Q: What chemical problem does this site pose for a nanobody?

A: The target is a bacterial integron cassette protein, and the site mixes helix, an acidic strand and a loop rich in aromatic residues. A binder has to cover greasy side chains without stranding the charges and backbone groups among them. All structures and binding outcomes here are computed, not measured.

Q: These are the sequences, numbered sequentially along each chain rather than by an antibody scheme.

Target: MKSKKNGKNTLKVEVQNISRHGFWLFVKDKEYFLTFKQFPWFKEAKVSEIQNVQLNHEHHINWPSLDIDLELEALEKPEKYPMFYK

Starting nanobody: QVQLVESGGGLVQAGGSLRLSCAASGYTSSIFIMGWYRQAPGKERELVAGINIGTGDTYYADSVKGRFTISRDNAKNTVYLQMNSLKPEDTAVYYCAARLGPRSLRLYWGQGTQVTVSS

Predicted structure:
Amino acid sequence: MKSKKNGKNTLKVEVQNISRHGFWLFVKDKEYFLTFKQFPWFKEAKVSEIQNVQLNHEHHINWPSLDIDLELEALEKPEKYPMFYK
Amino acid sequence: QVQLVESGGGLVQAGGSLRLSCAASGYTSSIFIMGWYRQAPGKERELVAGINIGTGDTYYADSVKGRFTISRDNAKNTVYLQMNSLKPEDTAVYYCAARLGPRSLRLYWGQGTQVTVSS
Repeated sequence: MKSKKNGKNTLKVEVQNISRHGFWLFVKDKEYFLTFKQFPWFKEAKVSEIQNVQLNHEHHINWPSLDIDLELEALEKPEKYPMFYK
Repeated sequence: QVQLVESGGGLVQAGGSLRLSCAASGYTSSIFIMGWYRQAPGKERELVAGINIGTGDTYYADSVKGRFTISRDNAKNTVYLQMNSLKPEDTAVYYCAARLGPRSLRLYWGQGTQVTVSS
């Protein structure tokens, strides 16, 4: 007998649908498409490394295997961070 | 964790100058980018100037080009913002910010220093 929660997804952040152009990132109840053009650090990464993602303190998204760290607000409002997010 | 301590803020008359300093500490040996943001009352925080520590490349907002100069003393992990020809619209809280790696878009912030330019 396996024990599962009632089908409810408890992950706060998850990567899905990795393609040649980028991947989808689900953060709580929202989704973002991150392109390899915008985030070139992911282009040569392994699938397992991209999928190894965490949400810290409700506003920092971290890929520990890749040493990548994003503020969630940078995905929401990229125009506010022009120099530090290029 | 890196700690950023600003200094050099204060009250100055229009046309005057101030030099802000931001010292980084906290046992990290690498900082990728340091810069200055400002926030005036009722406005959003805006990037004023930045410097890539490794390349020396600089960035300035259009509103401060020719008046402000960012520089760094690598031996002291300190950046400076020389602010000349100050105007009342430069009045704001100035925050030092840092990125610790080329793959980090996380910003670390100082507590801010008030700059007030009187007419």

Each step alters the incumbent, the best nanobody so far. How do I33T in CDR1 and R99K in CDR3 affect affinity?

A: The starting design has no reliable pose, so Ile33 and Arg99 have no known partners. Predicted affinity decreases. The variant cannot be placed either, so contacts offer no explanation.

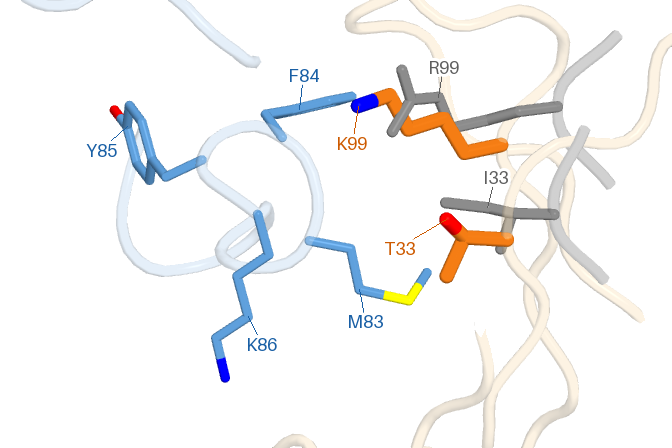
The binder's R99K and I33T near the target's Met83, Phe84, Tyr85 and Lys86, with old side chains gray, new ones orange and target residues blue. Only one of the repeated predictions is pictured each time, with dashes for its possible hydrogen bonds; only those that persist from model to model count as bonds in the text.

Q: How does a variant with P102L and R106S, both in CDR3, compare with the incumbent?

A: Pro102 and Arg106 have no assignable contacts. The variant is predicted to bind more weakly. It loses a rigid ring and a positive charge, but without a pose neither can be blamed.

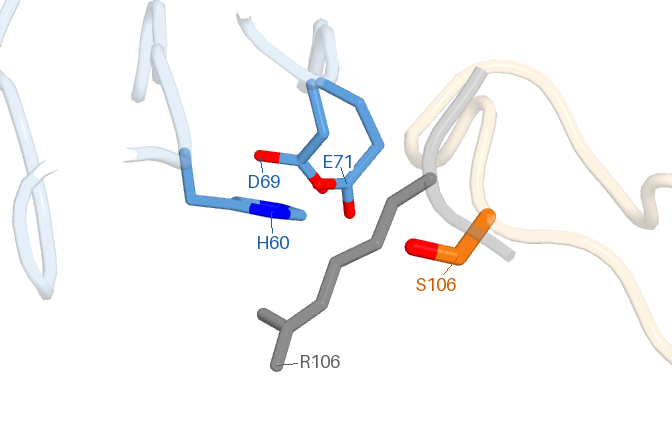
R106S near the target's His60, Asp69 and Glu71.

Q: What does G50S in CDR2, together with R99K, do to recognition?

A: The partners of Gly50 and Arg99 are unknown. Recognition is expected to suffer, and the pose stays uncertain. Both pairs containing R99K have lost, though neither isolates it.

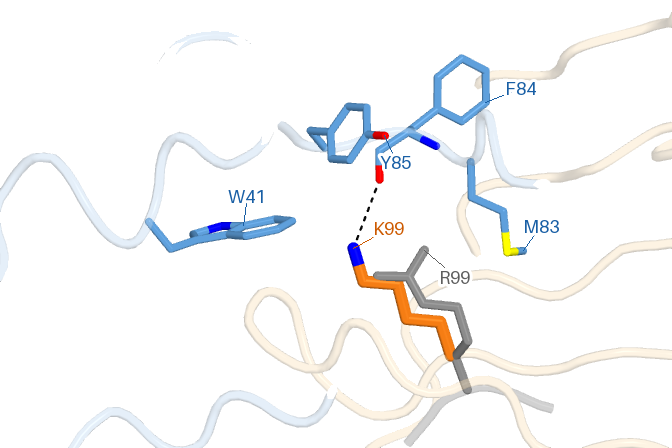
R99K near the target's Trp41, Met83, Phe84 and Tyr85.

Q: How would you characterise L105M with L107V in CDR3?

A: Neither leucine has a defined place on the target. The predicted effect is unfavourable. Both positions stay hydrophobic, and no dependable pose emerges to show what matters.

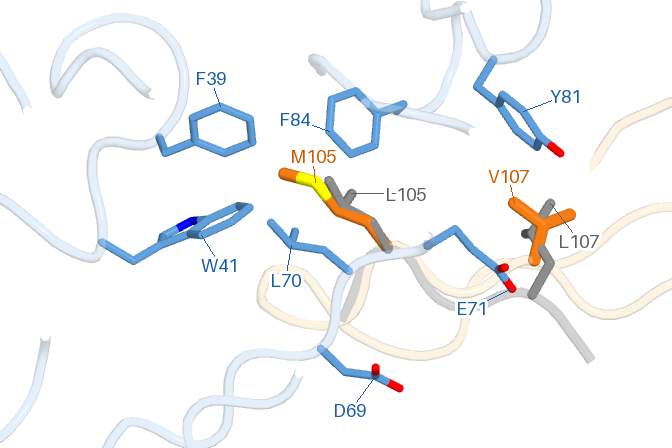
L105M and L107V with target residues including Trp41, Asp69, Leu70 and Tyr81.

Q: Is a variant with G35N in CDR1 and S104G in CDR3 worse than the incumbent?

A: Gly35 and Ser104 likewise lack known partners. Yes, it is predicted to be worse, with no settled pose to say why. The starting design remains the incumbent.

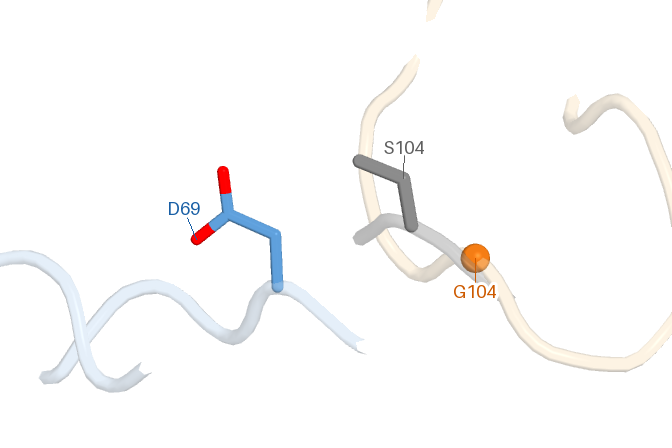
S104G near the target's Asp69.

Q: What happens to affinity with P102E and L105S in CDR3?

A: Pro102 and Leu105 start without identifiable contacts. Predicted affinity increases, and both substitutions are carried forward. A credible pose appears, in which Glu102 grazes the target's Trp41. Ser105 pairs backbone to backbone with the target's Asp69, rests against Leu70 and hydrogen-bonds to the backbone of Glu71.

Removing proline may let the loop lie along this strand, while a small hydroxyl side chain can reach backbone groups. The credit belongs to the pair.

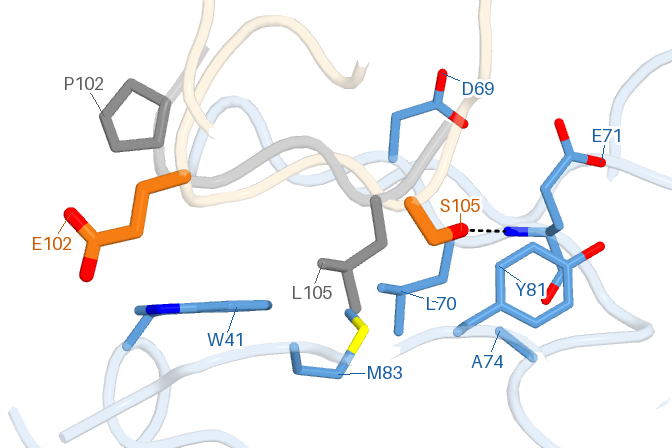
L105S and P102E with target residues including Trp41, Asp69, Leu70 and Glu71.

Q: How does G50M with R103Y compare?

A: Gly50 just brushes the target's Phe84. Arg103, in CDR3, lies against the target's Trp41 and Ile68, hydrogen-bonds to the Leu66 backbone and pairs its own backbone with Asp69. The variant is predicted to bind far more weakly, and the pose is no longer reliable. A stiff ring may be a poor stand-in for arginine's flexible stalk and polar tip, or methionine may crowd a space that suits glycine.

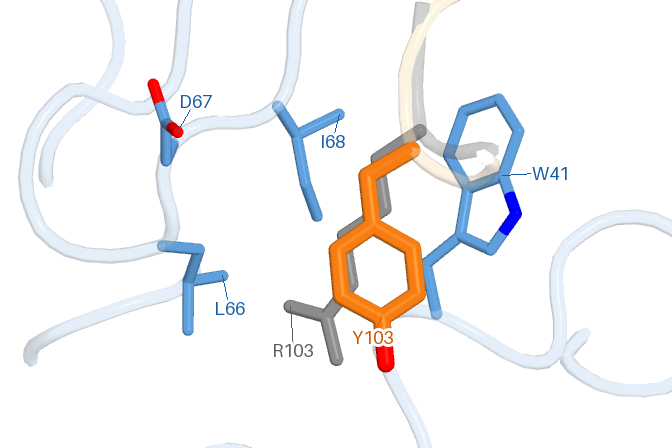
R103Y near the target's Trp41, Leu66, Asp67 and Ile68.

Q: What does Y59V in CDR2 mean for recognition?

A: Tyr59 packs against the target's Pro82 and Phe84. Predicted recognition improves, and Val59 joins the incumbent. Valine keeps both contacts, while Arg103 gains the target's Asp67 and Ser105 gains its Tyr81. A compact hydrophobic side chain probably covers this patch while letting the nanobody settle better. The gain comes even though the framework's Glu44 loses a salt bridge to the target's Lys80.

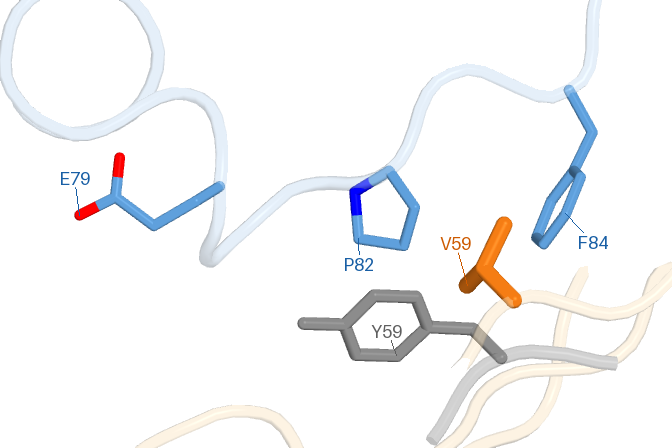
Y59V near the target's Glu79, Pro82 and Phe84.

Q: What is the effect of I33V with S104G?

A: Ile33 sits against the target's Phe84, and Ser104 only skims its Asp69. The prediction is strongly unfavourable. Val33 still meets Phe84, while Gly104 makes only glancing contacts. Arg106 picks up the target's Asp69, but Arg103 loses its backbone pairing there and its packing on Asp67, and Ser105 leaves Leu70. Glycine may loosen the loop where it needs to follow the strand, although I33V could contribute.

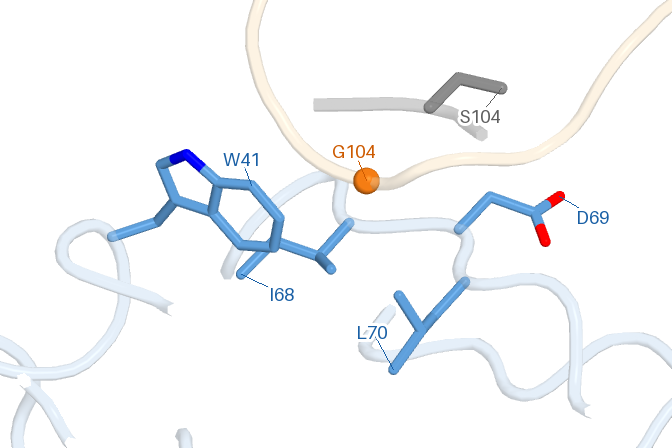
S104G near the target's Trp41, Ile68, Asp69 and Leu70.

Q: Is R99K alone worse than the incumbent?

A: Arg99 hydrogen-bonds to the backbone of the target's Pro82. Yes, it is predicted to be far worse. Lys99 finds no steady partner, and Val59 also loses Pro82. Since the charge is unchanged, the reach and hydrogen-bonding geometry of arginine's guanidinium group are probably what count.

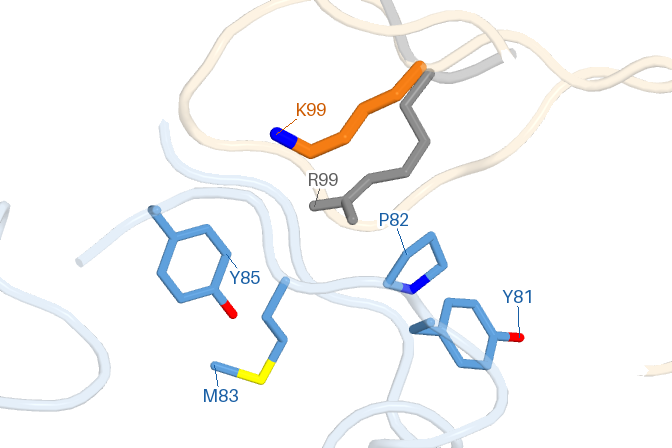
R99K near the target's Tyr81, Pro82, Met83 and Tyr85.

Q: How do E102V and R103L affect affinity?

A: In the incumbent, the backbone of Glu102 hydrogen-bonds to the target's Tyr85. Arg103 packs on the target's Trp41, Asp67 and Ile68 and bonds to the backbones of Leu66 and Asp69. Predicted affinity falls steeply, and no trustworthy pose remains. Leucine cannot supply a side-chain hydrogen bond, which may explain the loss, but valine's share is unknown.

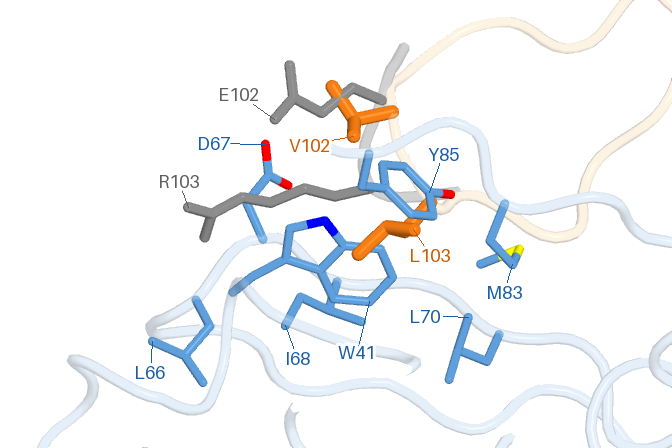
R103L and E102V laid onto the earlier design's pose, with target residues including Trp41, Leu66, Asp67 and Tyr85.

Q: How does N52M in CDR2, combined with R99V, compare?

A: Asn52 rests on the target's Phe84, and Arg99 holds its Pro82 backbone. Modelled binding is far weaker. Met52 keeps Phe84, but Val99 has no lasting contact and Val59 slips off Pro82. Ile33 reaches Pro82 instead, and Tyr37 and Glu44 engage the target's Lys80, without making up the loss. The resemblance to R99K points to the missing arginine, though Met52 is not cleared.

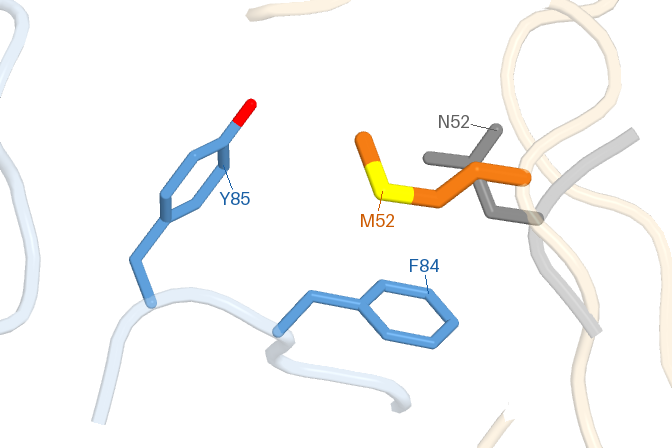
N52M near the target's Phe84 and Tyr85.

Q: What do T58I in CDR2 and R103Q do to recognition?

A: Thr58 has only a faint contact with the target's Phe84, whereas Arg103 spans its Trp41 and Leu66 to Asp69. Recognition is predicted to suffer. Ile58 makes no steady contact. Gln103 preserves most of arginine's interactions and trades packing on Asp67 for a hydrogen bond to its backbone, while the backbone of Glu102 bonds to Trp41.

Glutamine's polar tip may be why the pose survives here, unlike with tyrosine or leucine. Losing a positive charge beside an acidic strand could still cost something, as could T58I.

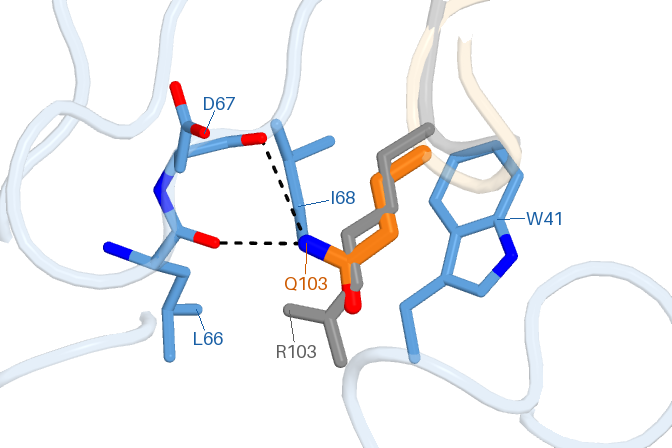
R103Q near the target's Trp41, Leu66, Asp67 and Ile68.

Q: How would you characterise I33T with S104Q?

A: Ile33 packs on the target's Phe84, and Ser104 hardly reaches its Asp69. The predicted effect is favourable, so both enter the incumbent. Thr33 retains Phe84, Gln104 hydrogen-bonds to the backbone of the target's Asp67, and the framework's Tyr37 gains packing on its Lys80. Glutamine plausibly reaches a group too distant for serine or glycine, though the two substitutions are not separated.

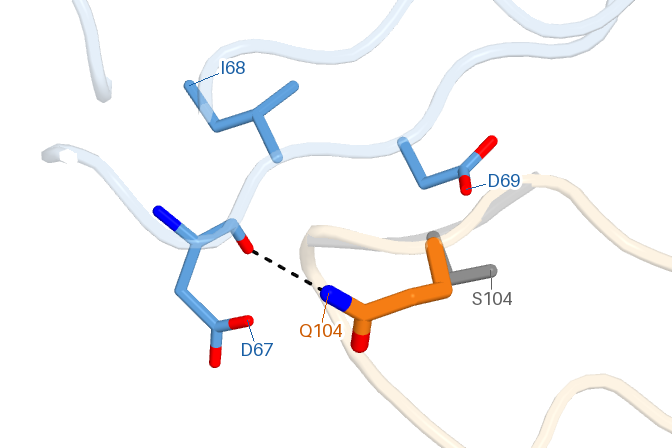
S104Q near the target's Asp67, Ile68 and Asp69.

Q: Is N52Y with R99K worse than the incumbent?

A: Asn52 lies against the target's Phe84, and Arg99 bonds to its Pro82 backbone. Yes, the prediction is far worse, and the variant cannot be placed with confidence. R99K is costly by itself, so this says little about tyrosine.

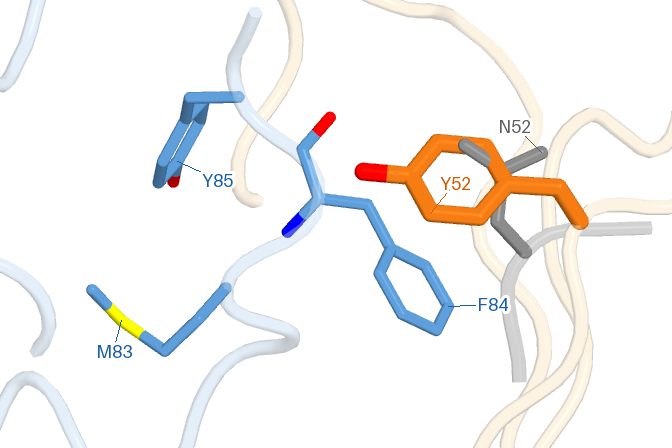
N52Y near the target's Met83, Phe84 and Tyr85.

Q: What does N52Y alone do to affinity?

A: Asn52 again starts against the target's Phe84. Predicted affinity drops sharply. Tyr52 keeps Phe84 and adds the target's Lys86, but Tyr37 loses both its packing and its hydrogen bond at Lys80, and Glu44 loses a salt bridge to the target's Lys77. The larger side chain may tilt the nanobody, gaining a local contact at the expense of the framework's hold.

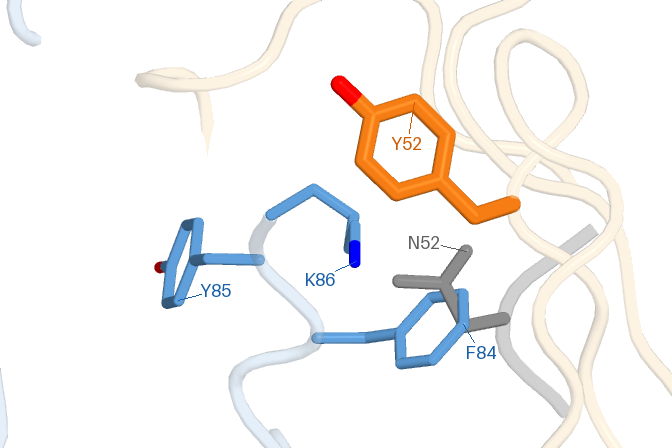
N52Y near the target's Phe84, Tyr85 and Lys86.

Q: How does V59M with S105H compare?

A: Val59 covers the target's Pro82 and Phe84. Ser105 packs on the target's Leu70 and Tyr81 and bonds to the backbones of Asp69 and Glu71. The variant is expected to bind far more weakly. Met59 keeps only Pro82, and His105 loses Glu71 and Tyr81. Tyr37 stops packing on the target's Lys80, although Glu44 forms a salt bridge with it. Both replacements may be too large for their places, and either could be responsible.

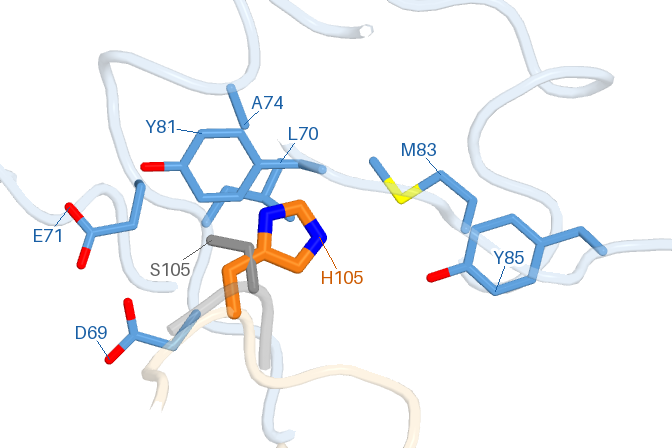
S105H with target residues including Asp69, Leu70, Glu71 and Tyr81.

Q: Which design is best overall?

A: The incumbent carrying I33T, Y59V, P102E, S104Q and L105S. It is predicted to bind far better than the start, with moderate confidence in the modelled interface.

Final nanobody: QVQLVESGGGLVQAGGSLRLSCAASGYTSSIFTMGWYRQAPGKERELVAGINIGTGDTVYADSVKGRFTISRDNAKNTVYLQMNSLKPEDTAVYYCAARLGERQSRLYWGQGTQVTVSS

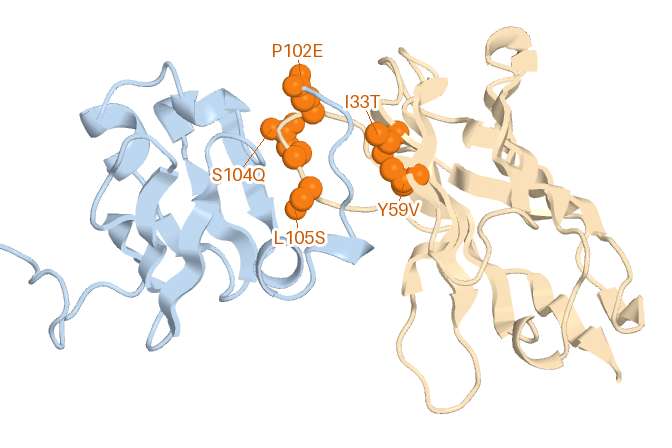
The final complex, with the target pale blue, the binder pale orange and side chains that differ from the start as orange spheres.

Q: What does this target want from a binder?

A: The predictions favour a CDR3 that follows the target's strand from Asp67 to Glu71 and hydrogen-bonds to its backbone. That means a long, polar-tipped Arg103 across Trp41 and Ile68, Gln104 reaching Asp67, and a small hydroxyl at Ser105. Beside them, Glu102 packs on and hydrogen-bonds to the target's Trp41, and Leu107 rests on its Tyr81.

At the target's Pro82 and Phe84, they favour the binder's Arg99 for the backbone hydrogen bond and compact side chains for packing: Thr33, Asn52 and Val59. The framework helps too, with Leu47 on the target's Pro82, Tyr37 on its Lys80 and Glu44 paired with its Lys77.

The clearest things to avoid are lysine at binder position 99 and tyrosine at 52. Paired substitutions also argue, less firmly, against glycine at 104, a ring or purely hydrophobic side chain at 103, and added bulk at 50, 59 or 105. An extra contact or salt bridge does not reliably improve predicted binding when the backbone hydrogen bonds to the target are lost.